User: A tyrosine on one strand of a cytoplasmic protein from Pseudomonas marks this site, and a nanobody is modelled against it.

Target: MSELKIFKWEENKRKQLRYIKPGDIFCFDLGQIGYGLGRVMTRNSLGHVVEIFKEVLDKPQITCSNFSRVGDPVILDSYSLFDRKTEGDWRIIAHDPNYTAPLEEPVRFIYGVANNRTEVDIFDNEYPSKSSPEELPRYSPKGDMQIKEIFIPMLAKCSE

Starting binder: QVQLVESGGGLVQAGGSLRLSCAASGRIPRLHSMGWFRQAPGKEREFVAVVHRAIDYTDYAHSVKGRFTISRDNAKNTVYLQMNSLKPEDTAVYYCAVGKYLRDPDDYTYWGQGTQVTVSS

Folding the sequences together gives this model.
Amino acid sequence: MSELKIFKWEENKRKQLRYIKPGDIFCFDLGQIGYGLGRVMTRNSLGHVVEIFKEVLDKPQITCSNFSRVGDPVILDSYSLFDRKTEGDWRIIAHDPNYTAPLEEPVRFIYGVANNRTEVDIFDNEYPSKSSPEELPRYSPKGDMQIKEIFIPMLAKCSE
Amino acid sequence: QVQLVESGGGLVQAGGSLRLSCAASGRIPRLHSMGWFRQAPGKEREFVAVVHRAIDYTDYAHSVKGRFTISRDNAKNTVYLQMNSLKPEDTAVYYCAVGKYLRDPDDYTYWGQGTQVTVSS
Repeated sequence: MSELKIFKWEENKRKQLRYIKPGDIFCFDLGQIGYGLGRVMTRNSLGHVVEIFKEVLDKPQITCSNFSRVGDPVILDSYSLFDRKTEGDWRIIAHDPNYTAPLEEPVRFIYGVANNRTEVDIFDNEYPSKSSPEELPRYSPKGDMQIKEIFIPMLAKCSE
Repeated sequence: QVQLVESGGGLVQAGGSLRLSCAASGRIPRLHSMGWFRQAPGKEREFVAVVHRAIDYTDYAHSVKGRFTISRDNAKNTVYLQMNSLKPEDTAVYYCAVGKYLRDPDDYTYWGQGTQVTVSS
């Protein structure tokens, strides 16, 4: 069992981009719904790849014993969300010092057009692609509204 | 090994325009960015503009947004900075840089020698 370093919501309002690291756990404000929860997996050329957890919290504090990923990892516009604070309210609330992103994470992002498409894993390794753009998520950073549109339908209240 | 050569600096009157170019030699990975930074005398080096090499993504410092435009030519491995409506406050040495991440100068690995831009009042 990992021992998490806990931060108070009000004490971590802003995080400079270079200090966001793998194993950081964050909440994001969902208004009346509560708080979404996620974990930073790794930094890439566009921001940070994160996983979003299914659990919605009443308070921006870790109160669940386990976290279940929902959906696929996404690339956050972490500069806008955590550093400049221009969209939503996203804050680091904990850090798992023993976390490392899985080396065999299956998600691939895609960029390029027509006959020159490239797949990219969460570590920015590139692979030639035969997939169409509709079959894989785009290699692009996502902001607050884009994340909420994707994930809110998948979220559930934390039962414990 | 990447070498960067800036050109296009010079002296211009306030309200004028200049176009900077930065040619890179060597291999730059596609998932890297090219950017412009500047440093005025007695001040810290500051971010000006960035373009990602693989996707259509650019960003600008607030102080130059709307006046400066960054662009790239991947075939020539070159990035440009079109500077319009120049102000005396834009006077600085302008540096081209290449790095893996977008905006922090500490994240940039390769730097050009710089080109002087002087805007007279």

How do they meet?

Advisor: That tyrosine is the target's Y111, touched by the binder's L31 in CDR1 and A54 and I55 in CDR2. CDR3 reaches the target's R18, R43, N44, L46 and Y79. Numbering is sequential along each chain, not by an antibody scheme. Every structure and binding effect here, however plausible, is computed rather than measured.

User: Call the best design so far the reference, and make each step's swaps on it. Which way does L31E move binding?

Advisor: Sharply downward, in the prediction. The binder's L31 rests against the target's Y111, V120, D124, E126 and Y139, whereas the variant has no reliable pose. Glutamate probably suits neither the rings nor the two acids.

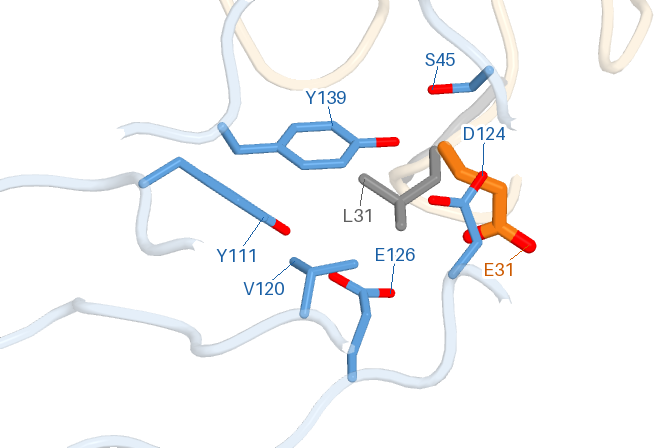
L31E laid onto the earlier pose near Y111, D124 and E126, with the old side chain gray, the new orange and target residues blue. Throughout, dashed lines are the polar contacts of just the one model drawn; the discussion ignores those that don't recur across predictions.

User: Does Y57V weaken the interaction?

Advisor: No, it is predicted to tighten, making this the new reference. In CDR2, valine gives up tyrosine's contact with the target's P141. Meanwhile the binder's L102 trades packing on L46 for a backbone hydrogen bond to S45, and D104 replaces D107 as the partner of the target's R43. These shifts don't clearly explain the gain.

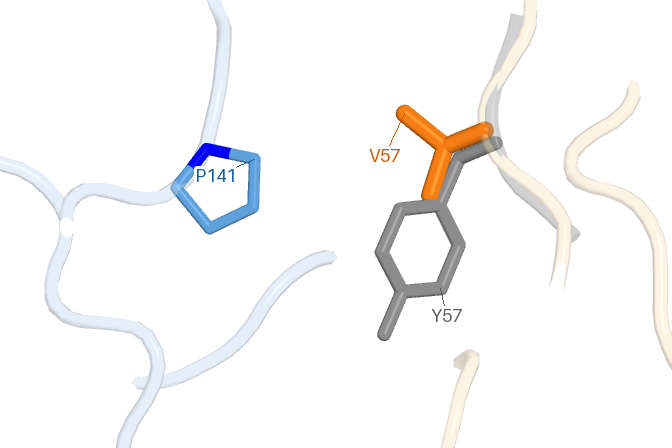
Y57V beside the target's P141.

User: Is V57Y/R103G/D104E favourable or unfavourable?

Advisor: Strongly unfavourable, as modelled, with no dependable pose. In the reference, the binder's R103 pairs with the target's D77 and lies against Y79, while D104 pairs with R43. Glycine removes the first of those side chains and may loosen CDR3, but no single swap can be blamed.

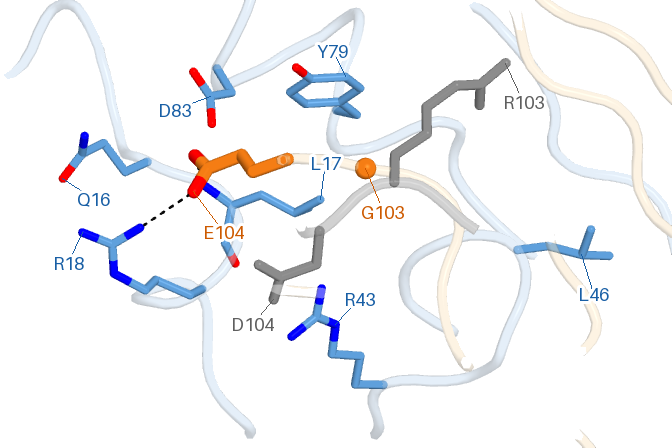
R103G and D104E near the target's R18, R43 and Y79.

User: How does predicted affinity change with R103Y alone?

Advisor: It holds about steady, so the reference stays. Tyrosine forfeits the salt bridge to the target's D77, keeps Y79 and adds L17. The extra nonpolar packing seems to offset the lost charge pair.

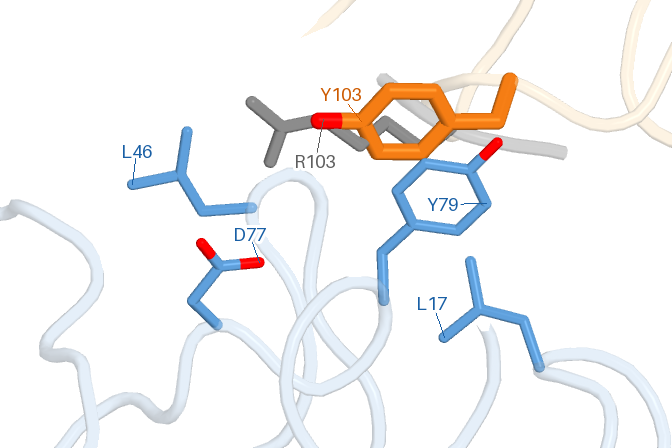
R103Y near the target's L17, D77 and Y79.

User: Tighter or looser after Y101R/R103Y/D106T?

Advisor: Tighter, by prediction, and all three swaps carry forward. The binder's R101 lies against the target's R43 and N44 as tyrosine did, despite the like charge of R43. Y103 covers L17 and Y79, and T106 drops aspartate's salt bridge to R18. Elsewhere, the binder's D104 leaves R43 and packs against R18, L102 returns to L46, and D59 pairs with R84. The credit belongs to the set.

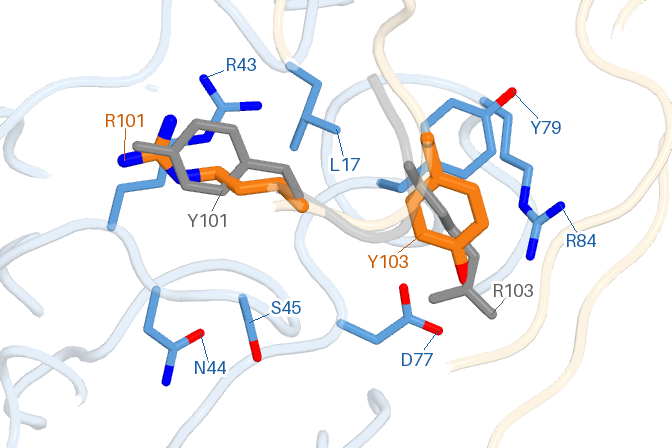
Y101R and R103Y near the target's L17, R43, N44 and Y79.

User: Is the reversal R101Y expected to keep, gain or lose binding?

Advisor: It is likely to lose binding, which shows arginine contributing in this background. Both side chains touch the target's R43 and N44. With tyrosine, though, the binder's D104 swings from R18 to R43 and L102 leaves L46. Arginine may help by arranging the loop.

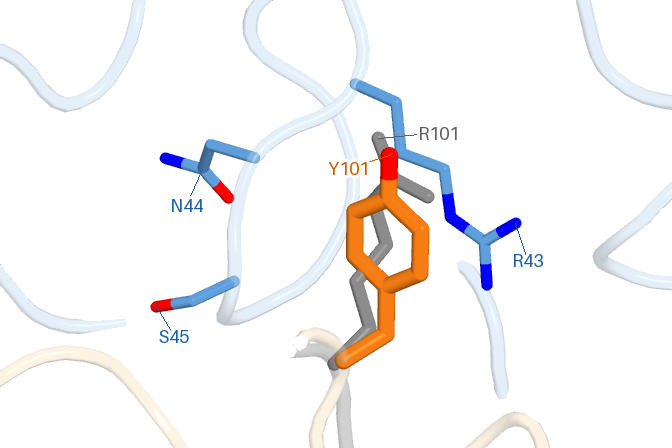
R101Y by the target's R43, N44 and S45.

User: In what direction, if any, does D104E move binding?

Advisor: Predicted binding stays put, and aspartate is retained. Glutamate keeps the salt bridge to the target's R18, adds a hydrogen bond to its backbone and touches L17. It also approaches the acidic D83, which may cancel those gains.

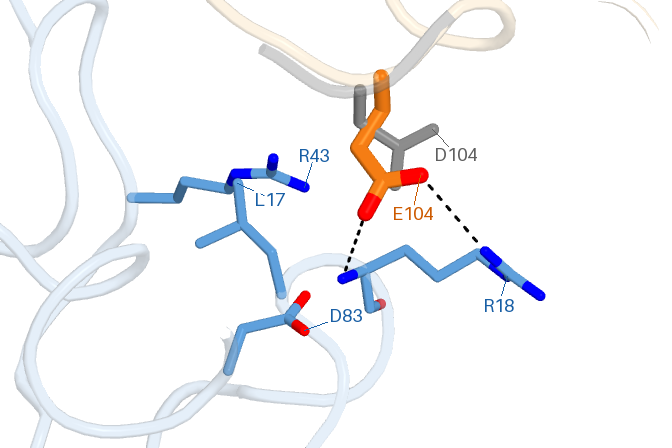
D104E near the target's L17, R18 and D83.

User: Does D59L weaken the interaction?

Advisor: Yes, severely, according to the prediction. In CDR2, leucine exchanges a salt bridge to the target's R84 for packing on Y79. The binder's D104 and D107 also lose their pairings with R18 and R43, suggesting that D59 helps seat this whole side of the interface.

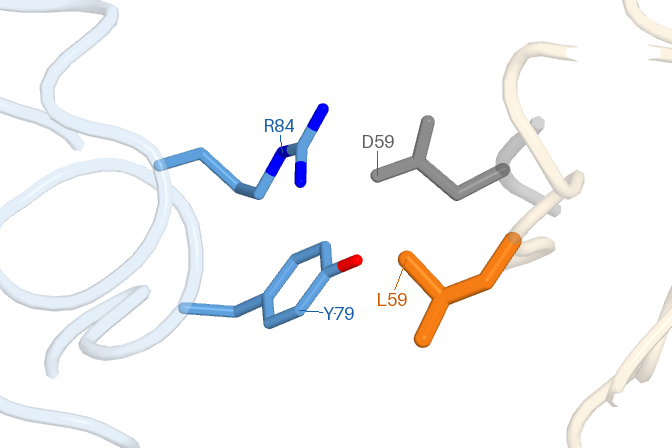
D59L near the target's Y79 and R84.

User: Is Y103D favourable or unfavourable?

Advisor: It is predicted to be highly unfavourable. The ring that covers the target's L17 and Y79 is gone, and no trustworthy pose emerges. A short acid is probably a poor match for that nonpolar surface, especially with D77 nearby.

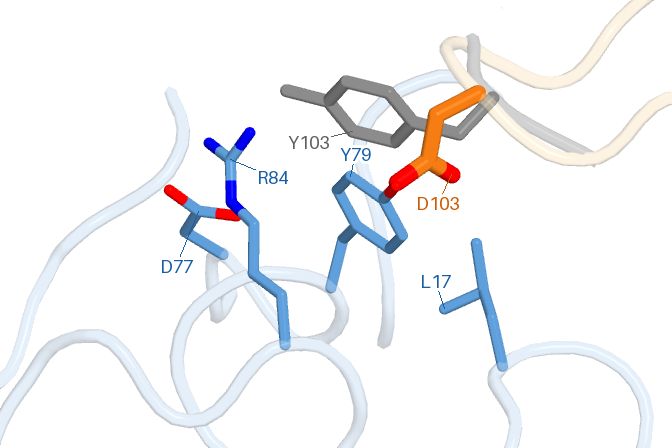
Y103D laid onto the earlier pose near the target's L17, D77 and Y79.

User: What does L31K do to predicted affinity?

Advisor: It falls steeply. Lysine keeps leucine's packing partners, touches the target's V120, forms a salt bridge with E126 and hydrogen-bonds to the backbone of D124. The contacts alone don't account for the loss. Since glutamate also fares badly, shielding either charge from water here may cost more than it returns.

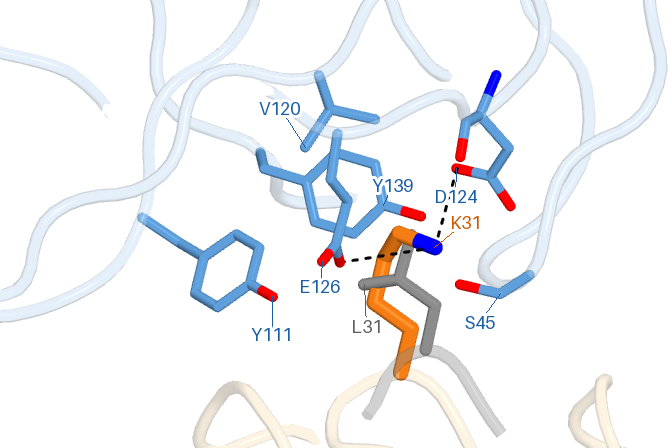
L31K among the target's Y111, V120, D124, E126 and Y139.

User: Tighter or looser after Y103N?

Advisor: Looser, as computed. Asparagine still touches the target's Y79 but misses L17. The binder's L102 also leaves L46, and D104 moves from R18 to R43, so the ring may brace its neighbours.

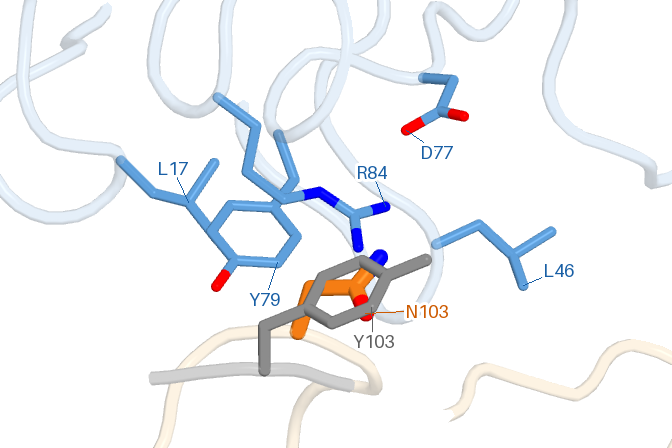
Y103N near the target's L17, L46 and Y79.

User: Should R30M/R101W/Y103W keep, gain or lose binding?

Advisor: It is likely to lose a great deal. In CDR1, R30 lies against the target's Y111, while methionine only grazes Y111 and E126. The binder's W101 keeps R43 but loses N44, and W103 still covers L17 and Y79. Two bulky rings may strain CDR3, but the three swaps cannot be separated.

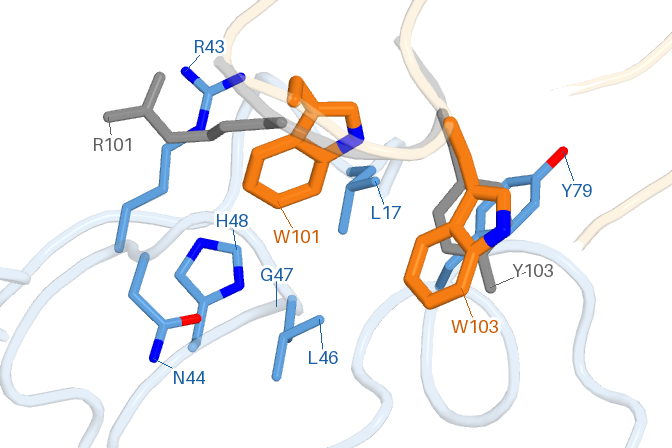
R101W and Y103W near the target's L17, R43, N44 and Y79.

User: Which way does D104R move binding?

Advisor: Downward, in the model. Arginine still lies against the target's R18, but the salt bridge is gone. With glutamate tolerated here, negative charge appears to matter more than exact length.

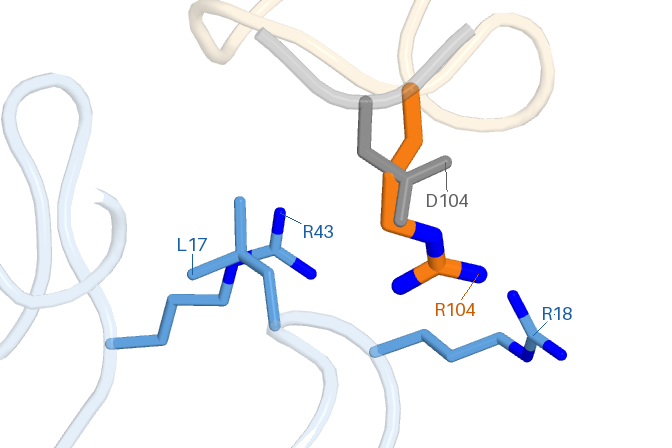
D104R near the target's L17, R18 and R43.

User: Does Y103Q weaken the interaction?

Advisor: Yes, weakening is predicted. Glutamine is longer than asparagine, yet it too keeps only the target's Y79. Again the binder's L102 leaves L46 and D104 abandons R18 for R43. An amide apparently replaces neither tyrosine's packing nor arginine's charge pair.

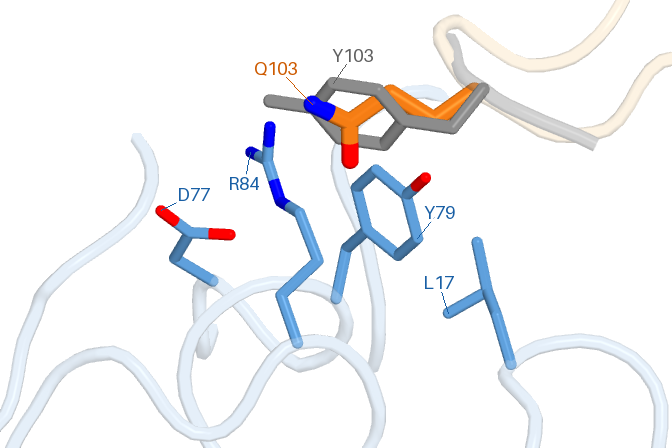
Y103Q near the target's L17, D77 and Y79.

User: Is R30D/A54W/D59E favourable or unfavourable?

Advisor: Very unfavourable, by prediction, and the pose becomes uncertain. In the reference, the binder's R30 and A54 both touch the target's Y111, and D59 pairs with R84. An acid near the target's E126, a crowding tryptophan or a mispositioned carboxylate could each contribute.

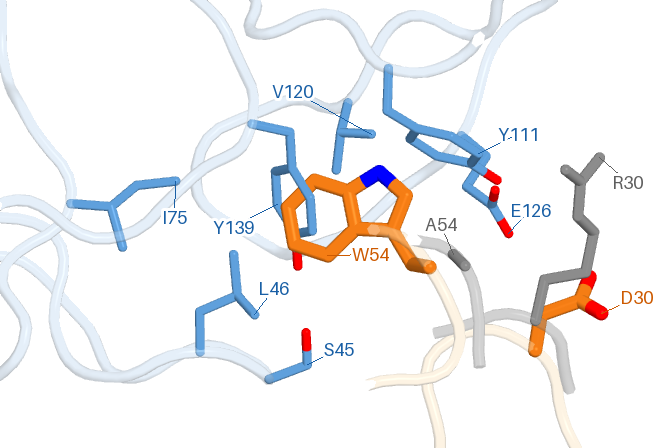
R30D and A54W laid onto the earlier pose near the target's Y111, E126 and Y139.

User: Describe the change in predicted affinity from V57F.

Advisor: It rises, and this becomes the reference. By now valine touches the target's P141, and phenylalanine does too, plausibly covering the proline ring more fully. Since valine earlier improves on tyrosine, the hydroxyl may be unwelcome, although those comparisons involve different CDR3 sequences.

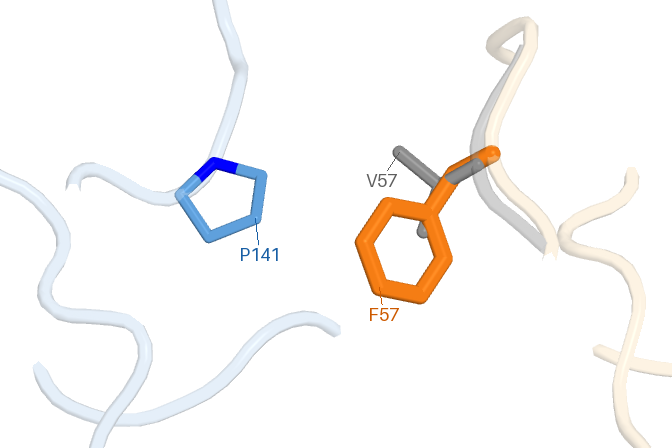
V57F against the target's P141.

User: Tighter or looser after L31N?

Advisor: Far looser, as predicted. Asparagine hydrogen-bonds to the backbone of the target's D124 but gives up leucine's packing on Y111, D124, E126 and Y139. Even an uncharged polar group seems a poor substitute here.

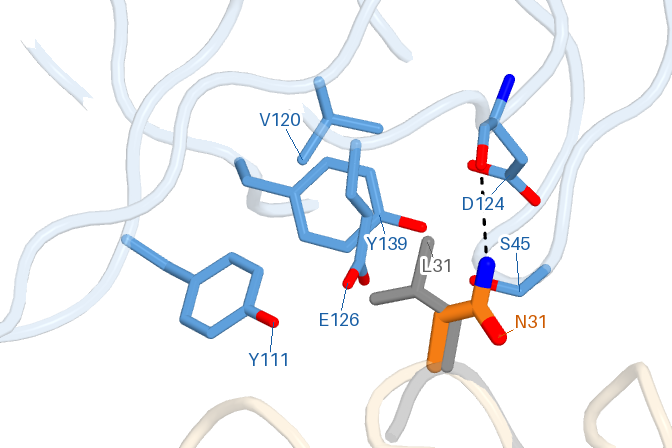
L31N near the target's Y111, D124, E126 and Y139.

User: Which design comes out best overall?

Advisor: The one carrying Y57F/Y101R/R103Y/D106T relative to the start. Its predicted binding is far better, and its interface is modelled with confidence.

Final binder: QVQLVESGGGLVQAGGSLRLSCAASGRIPRLHSMGWFRQAPGKEREFVAVVHRAIDFTDYAHSVKGRFTISRDNAKNTVYLQMNSLKPEDTAVYYCAVGKRLYDPTDYTYWGQGTQVTVSS

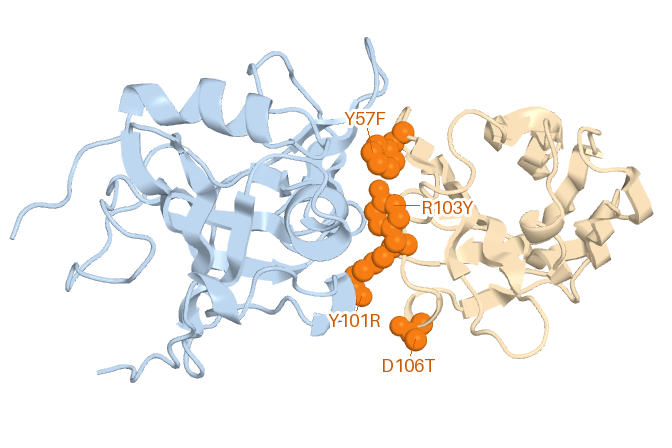
The final complex, target pale blue and binder pale orange, with changed side chains as orange spheres.

User: What does this target want from a binder?

Advisor: The predictions favour leucine at binder position 31, against the target's Y111 and Y139, and phenylalanine at 57, on P141. The binder's H52, A54 and I55 complete that patch around S45, L46 and Y111, and R30 pairs with E126, though none of these four is tested alone.

Across the site, they favour aspartate at 59 for the target's R84, either acid at 104 facing R18, and arginine over tyrosine at 101 beside R43, which pairs with the binder's D107. Position 103 suits tyrosine spanning L17 and Y79, with arginine comparable in an earlier background.

They argue against charged or polar side chains at 31, an acid or amide at 103, leucine at 59 and positive charge at 104. A new hydrogen bond or salt bridge is no reason by itself to give up a well-placed nonpolar side chain.